User: The target is a periplasmic protein from Neisseriaceae: MNKKTALLAALALTAAVHTASAKDIKIQENSAGLDETLTQNLANTAVSMGVKEPLTIKKSGDGVSISGSNATRCNIKLNDGKIAGVSCK

The starting minibinder is: SEEEEEKAIKELTGKFKEVLEIAKKNLSKETKIELLNEFLLFHIEVRQKNPKFFEELRKILKEFLKEIEKV

The predicted pose of the binder on its target:
């Protein structure tokens, strides 16, 4: 098993993310009360998983529930400010 | 060209799959979460640049999410 390969891939992913986050994601309602950076990450994640704008973000257990204009909704689990799981249906 | 773009997408998709298979077998759950967060940032950035690549990456992301939930 080659840990160097996993590390190089992680570095390549990090280097590719130097551009600004997608600030154009429309959020019509956000009652989760989280900081702006985390909120942007959550919105990005929901869109990545197929939730269509505009988003509704609500607190749900240890994370958030995100829905939008389509049928897809996602529950995102947070651990210490990091996305620890994403479940969409 | 369209052929060159499609070849590049296949090659990059294959490399991402290899990296994630190695991560599934070798990394702690905490390190997998760190990699997940970086992957998510990369994925959304691709959305407006290359919709075909975005969709291929989503498939890989879904498989990785299943693996993280197992442990």
């Amino acid at each position: 098993m080659n840990k160097k390969t996993a590390l190089l891939a992680a570095l390549a992913l990090t280097a590719a993310v130097h551009t600004a986050s997608a600030k154009d994601i429309k959020i019509q309602e956000n009652s989760a009360g989280l900081d702006e950076t985390l909120t942007q990450n959550l919105a990005n994640t929901a869109v990545s998983m197929g939730v269509k704008e505009p988003l509704t973000i609500k607190k749900s257990g240890d994370g958030v529930s995100i829905s939008g204009s389509n049928a897809t909704r996602c529950n995102i689990k947070l651990n210490d400010g990091k996305i620890a799981g994403v479940s969409c249906k | 060209s369209e052929e060159e773009e499609e070849k590049a997408i296949k090659e990059l998709t294959g490399k991402f799959k290899e990296v994630l298979e190695i991560a599934k077998k070798n990394l702690s759950k905490e390190t997998k979460i760190e990699l997940l967060n970086e992957f998510l940032l990369f994925h959304i950035e691709v959305r407006q640049k290359n919709p075909k690549f975005f969709e291929e990456l989503r498939k890989i992301l879904k498989e990785f999410l299943k693996e993280i939930e197992k442990v």

Reply: Every structure and binding effect discussed here is computed, not measured.

User: How is binding affected by Leu35→Pro + Glu45→Ala in the binder's second helix?

Reply: Very negatively, the predictions say, so the starting design remains the incumbent. Leu35 has no steady contact, Glu45 rests against target Thr19, and the variant finds no reliable pose. Proline may disrupt the helix, but this round cannot separate the changes.

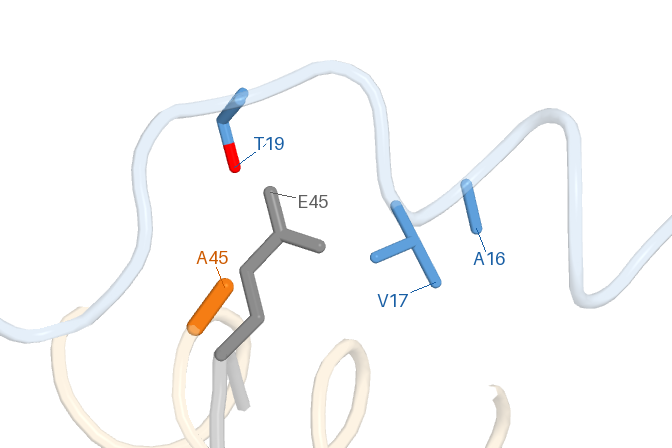
Glu45→Ala overlaid on the earlier pose near target Ala16, Val17 and Thr19, with the old side chain gray, the new orange and target residues blue. Each close-up shows one of several predicted models, with close polar atoms joined by dashes; the text goes by what most predictions agree on, which may be fewer bonds.

User: Will the target be bound less tightly after Leu36→Ala?

Reply: Yes, far less tightly, by prediction. Leu36, in helix 2, packs against Ile83 on a target strand. Alanine yields no dependable pose, probably because its methyl group cannot fill that hydrophobic contact.

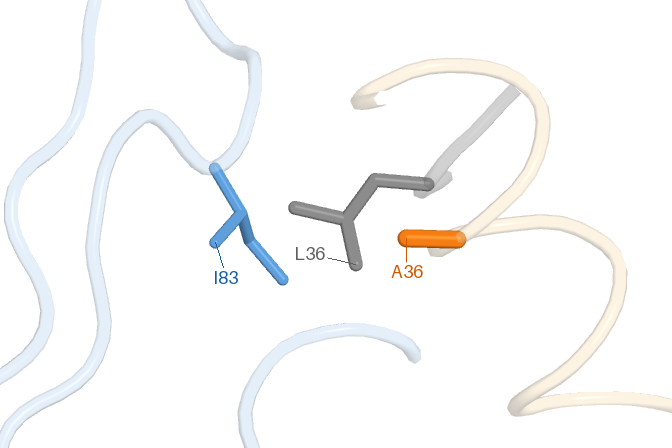
Leu36→Ala beside target Ile83.

User: Rate Phe42→Met: helps, hurts, or neutral?

Reply: It is predicted to hurt badly. Phe42, in helix 2, only grazes target Val17, yet methionine leaves the binding pose uncertain. So light a contact does not explain the loss.

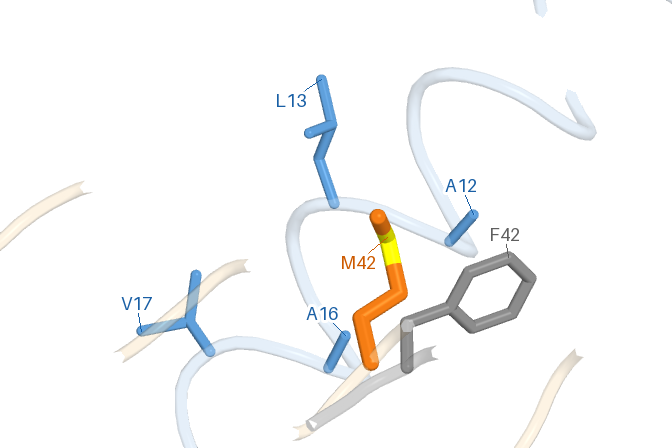
Phe42→Met near target Ala12, Leu13, Ala16 and Val17.

User: True or false: Ile44→Pro strengthens binding.

Reply: False; predicted binding gets much weaker. The binder's Ile44 lies against target Asn44 and Val47, and with proline no convincing pose emerges. Lacking a backbone NH, proline likely distorts helix 2.

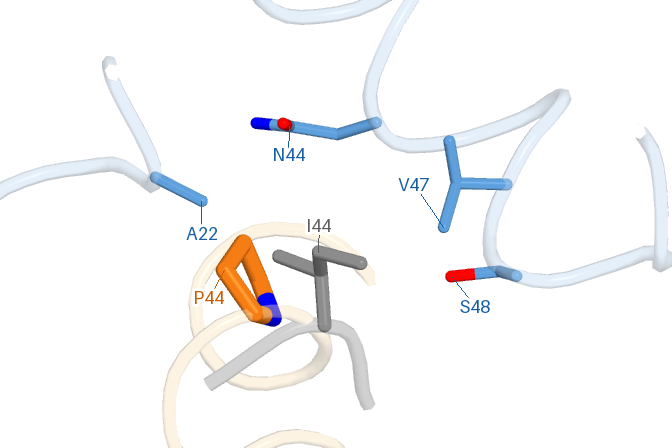
Ile44→Pro overlaid on the earlier pose near target Asn44, Val47 and Ser48.

User: What does Glu34→Asp + Val71→Ser do to binding?

Reply: Predicted binding improves greatly, making this the incumbent. The shorter Asp34 keeps helix 2's salt bridge to target Lys82, while the binder's last residue makes no steady contact in either form. Binder Ile33 gains packing on target Lys82, and binder Arg58 on target Met49. A shorter acid might draw the helix closer, but neither change is tested alone.

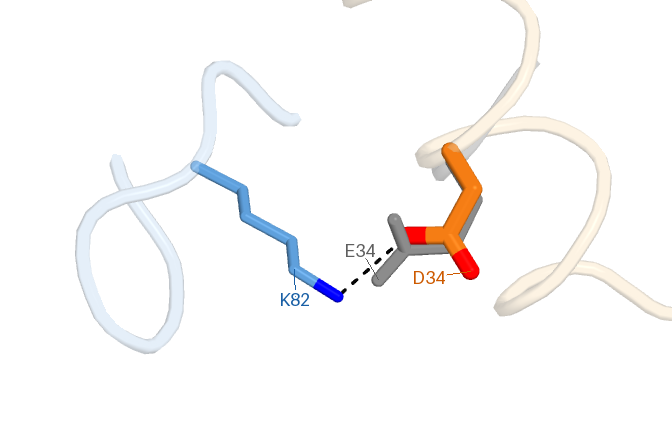
Glu34→Asp beside target Lys82.

User: Does Leu12→Asn + Ile68→Val loosen the hold on the target?

Reply: No, the modelled hold is about equally tight, though the pose differs, and the incumbent stays. Position 12, in helix 1, goes from no steady contact to brushing target Ala10 and Leu13. Position 68, in helix 3, loses a faint touch on target Ala84. Both seem peripheral.

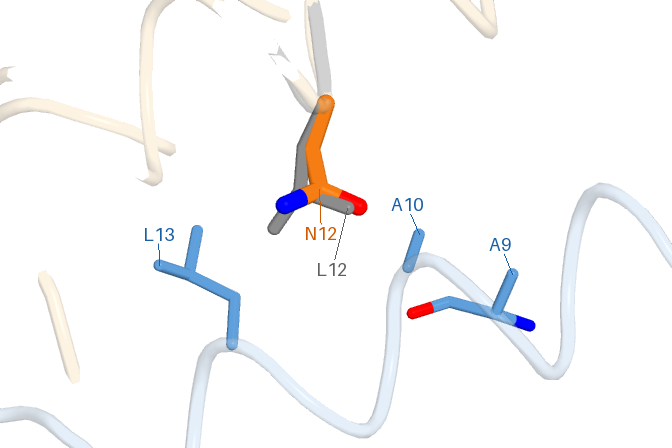
Leu12→Asn near target Ala9, Ala10 and Leu13, with the old binder overlaid on the new pose.

User: Does Glu18→Val + Ile44→Leu help, hurt, or do neither?

Reply: It hurts considerably in the predictions. Position 18, in helix 1, makes no steady contact either way. Leu44 trades target Val47 for Ala22, Ile25 and Gln40 as the pose shifts. Binder His43 moves its hydrogen bond from target Ser48 to Asn44, and binder Leu40 leaves target Thr45. Leucine's different branching may unseat the helix, though Val18 could contribute.

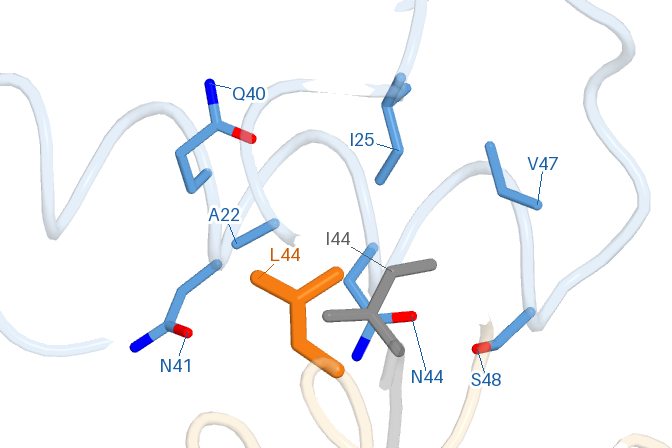
Ile44→Leu among target Ala22, Ile25, Gln40, Asn44 and Val47.

User: True or false: Leu65→Ile tightens binding.

Reply: False; computed binding is far weaker. In helix 3, Leu65 covers target Met49, Gly85 and Val86. Isoleucine misses Gly85, while binder Leu36 and Leu61 lose target Ile83 and Met49, respectively. Branching nearer the backbone probably fits this hydrophobic patch poorly.

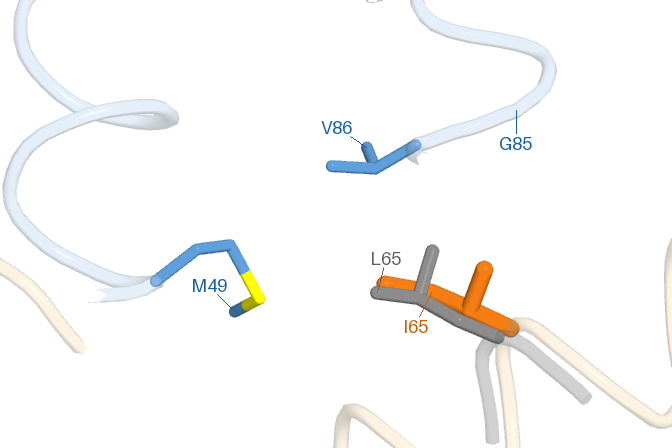
Leu65→Ile against target Met49, Gly85 and Val86.

User: How does Ile44→Ala affect binding?

Reply: It doesn't really, as modelled, and the incumbent stands. Alanine still touches target Asn44 but gives up Val47; the pose shifts and binder Arg58 loses its packing on target Met49. Bulk at this position appears dispensable.

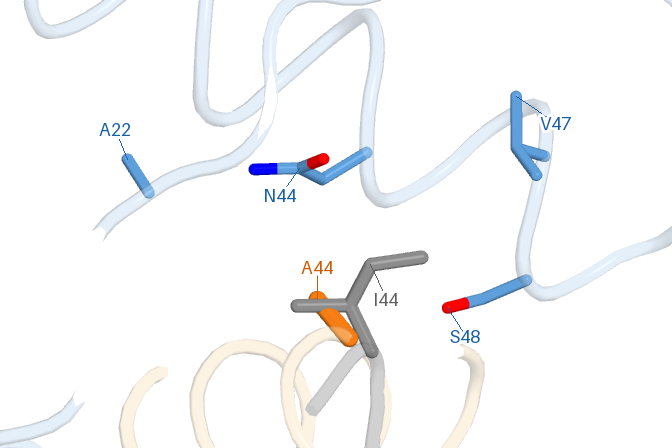
Ile44→Ala near target Asn44, Val47 and Ser48.

User: Is the target held less tightly after His43→Tyr + Arg47→Gln?

Reply: Yes, much less tightly, according to the predictions. In helix 2, His43 hydrogen-bonds to target Ser48, and Arg47 lies on target Val47 and forms a salt bridge with Glu53. The larger tyrosine settles on target Asn44 instead, while uncharged glutamine only skims target Ala22 and Asn44. The pose shifts, also breaking binder Asp34's bridge to target Lys82. Either change could be responsible.

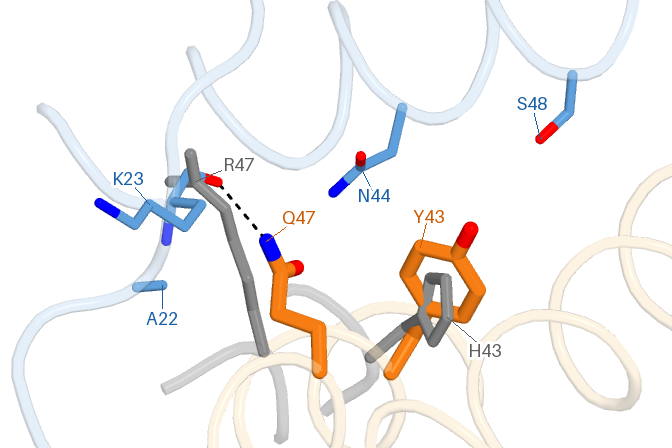
His43→Tyr + Arg47→Gln near target Ala22, Asn44 and Ser48, with the old binder overlaid on the new pose.

User: Rate Asn37→Gln + Ile44→Ala.

Reply: Predicted binding suffers heavily. In helix 2, Asn37 hydrogen-bonds to the backbone of target Ile83; glutamine keeps only the packing. Ala44 again loses target Val47, and in the shifted pose binder Leu36 and Phe54 leave target Ile83 and Ser48, respectively. Since Ala44 alone is neutral, the likely cause is glutamine, apparently too long for that hydrogen bond.

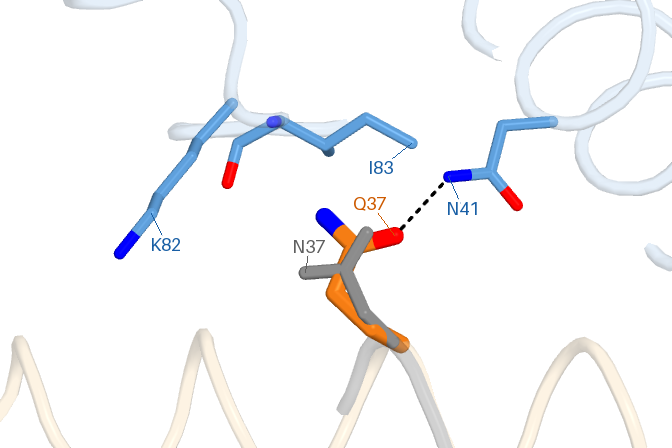
Asn37→Gln beside target Asn41, Lys82 and Ile83.

User: True or false: Leu35→Phe + Glu45→Ile strengthens binding.

Reply: False; binding is expected to weaken sharply. Phe35 makes a new contact with target Leu11, while position 45 goes from packing on target His18 in the incumbent to grazing Ala20. The pose shifts, and the binder loses its links to target Ser48 through His43 and Glu53 through Arg47. The added hydrophobic surface may favor a poorer placement.

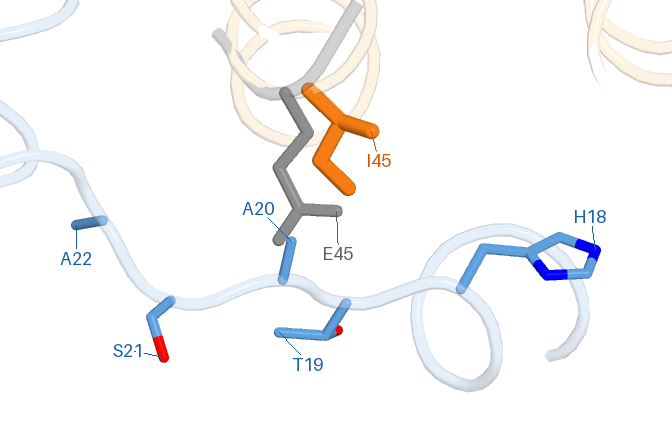
Glu45→Ile near target His18, Thr19 and Ala20.

User: What is the effect of Ile60→Val on binding?

Reply: The predicted effect is positive, and this becomes the incumbent. Neither side chain at this helix 3 position steadily touches the target, so contacts do not explain the gain. The smaller valine might adjust the binder's own packing.

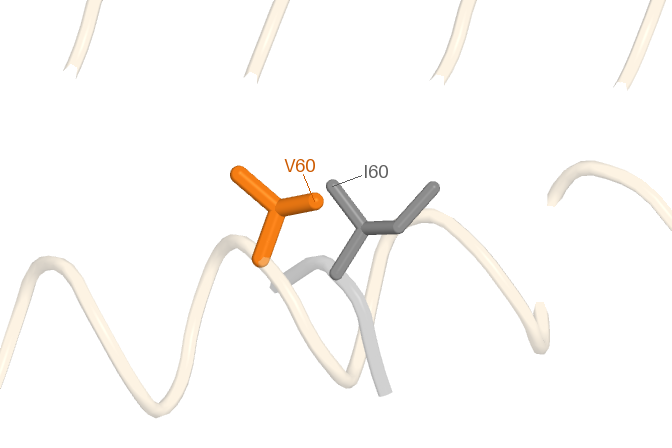
Ile60→Val, with no target residue close enough to draw.

User: Will Lys62→Glu leave the target less tightly bound?

Reply: Yes, the computed loss is large. Lys62, in helix 3, lies along target Met49, which glutamate scarcely reaches. Binder His43 also loses target Ser48, and binder Ile44 loses target Val47. Lysine's long hydrocarbon stem probably suits methionine better, though the charge reversal may matter too.

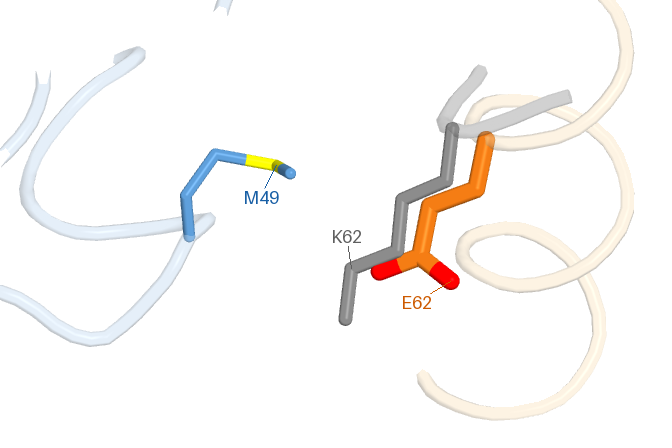
Lys62→Glu beside target Met49.

User: Is Ile22→Lys + Lys49→Ile helpful, harmful, or neutral?

Reply: Very harmful, by prediction. Position 22, in helix 1, has no steady contact before or after. Ile49, in helix 2, newly packs on target Leu7 and Leu11, and the pose shifts. That hydrophobic contact might pull the binder out of place, or Lys22 might disturb its fold.

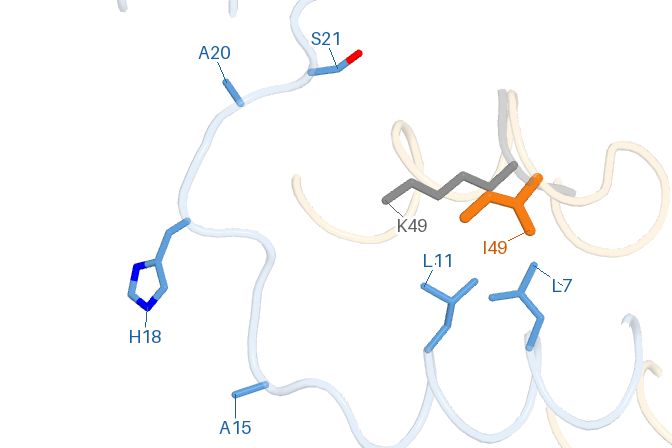
Lys49→Ile near target Leu7, Leu11 and His18.

User: True or false: Thr31→Glu improves binding.

Reply: False; predicted binding is essentially unchanged, so the incumbent is kept. Neither residue at this helix 2 position steadily touches the target, which may be why the added charge is tolerated.

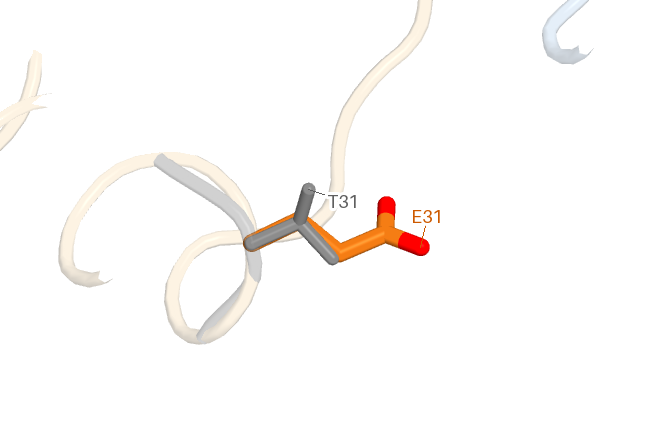
Thr31→Glu, with the old binder overlaid on the new pose and no target residue close enough to draw.

User: How does binding respond to Val19→Leu + Ile44→Gln?

Reply: Very poorly, in the predictions. In helix 1, Leu19 reaches target Ala6, where valine has no steady contact. Gln44 hydrogen-bonds to target Ser48 and the backbone of target Asn44, but loses Val47, and the pose shifts. The new bonds bring no net benefit, though blame cannot be assigned to either change.

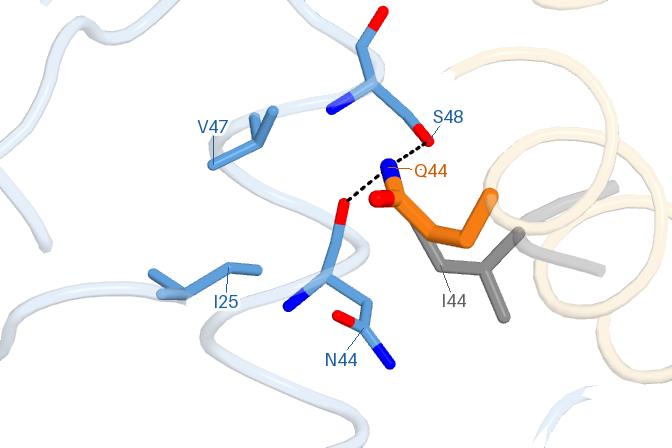
Ile44→Gln near target Ile25, Asn44, Val47 and Ser48.

User: Is binding looser with Val19→Leu + Lys52→Glu?

Reply: Yes, modelled binding is far looser. Leu19 again meets target Ala6, while position 52, in helix 3, has no steady contact either way. The shifted binder picks up target Leu7, Leu11 and Leu13, but Arg47 loses its bridge to target Glu53, and Arg58 its hydrogen bond to target Ser48's backbone. Leu19 is suspect in both its rounds, yet is never isolated.

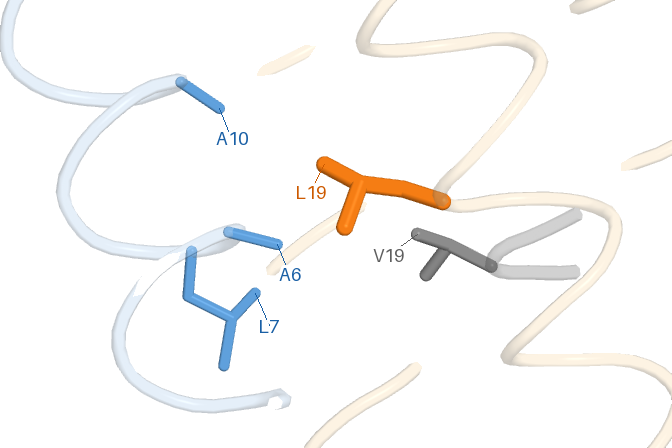
Val19→Leu near target Ala6, Leu7 and Ala10.

User: Which design is best overall?

Reply: The one carrying Glu34→Asp + Ile60→Val + Val71→Ser, predicted to bind far better than the start, with a confidently modelled interface: SEEEEEKAIKELTGKFKEVLEIAKKNLSKETKIDLLNEFLLFHIEVRQKNPKFFEELRKVLKEFLKEIEKS

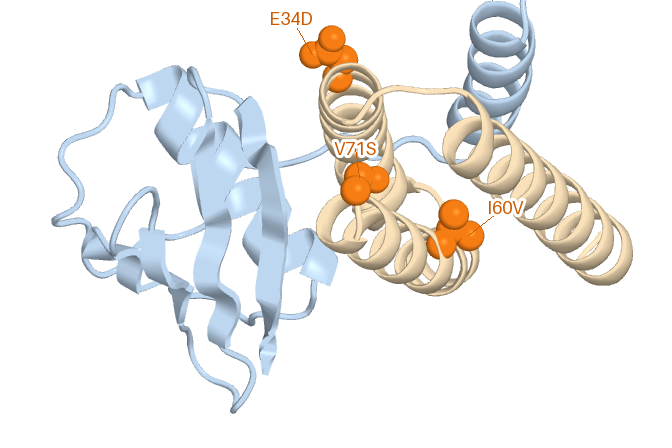
The final complex, with the target pale blue, the binder pale orange and side chains differing from the start as orange spheres.

User: What does this target want from a binder?

Reply: The predictions favor helices 2 and 3 covering the target's Asn44-to-Met49 helix and Lys82-to-Val86 strand. At the strand, they favor an acid at binder position 34 for Lys82, leucine at 36 against Ile83, and asparagine at 37 for Ile83's backbone, with Ile33 and Leu40 packing alongside.

At the target's helix, they favor keeping binder His43 and Arg58 bonded to Ser48, and Arg47 paired with nearby Glu53. Target Met49 suits long hydrocarbon surfaces from binder Leu61, Lys62 and Leu65. Binder position 44 accepts isoleucine or alanine, and 42 prefers phenylalanine to methionine.

The predictions argue against proline in helix 2, shrinking Leu36, lengthening Asn37, an acid at 62 and isoleucine at 65. They also discourage added hydrophobic contacts with the target's N-terminal stretch, which repeatedly accompany shifted poses and weaker predicted binding.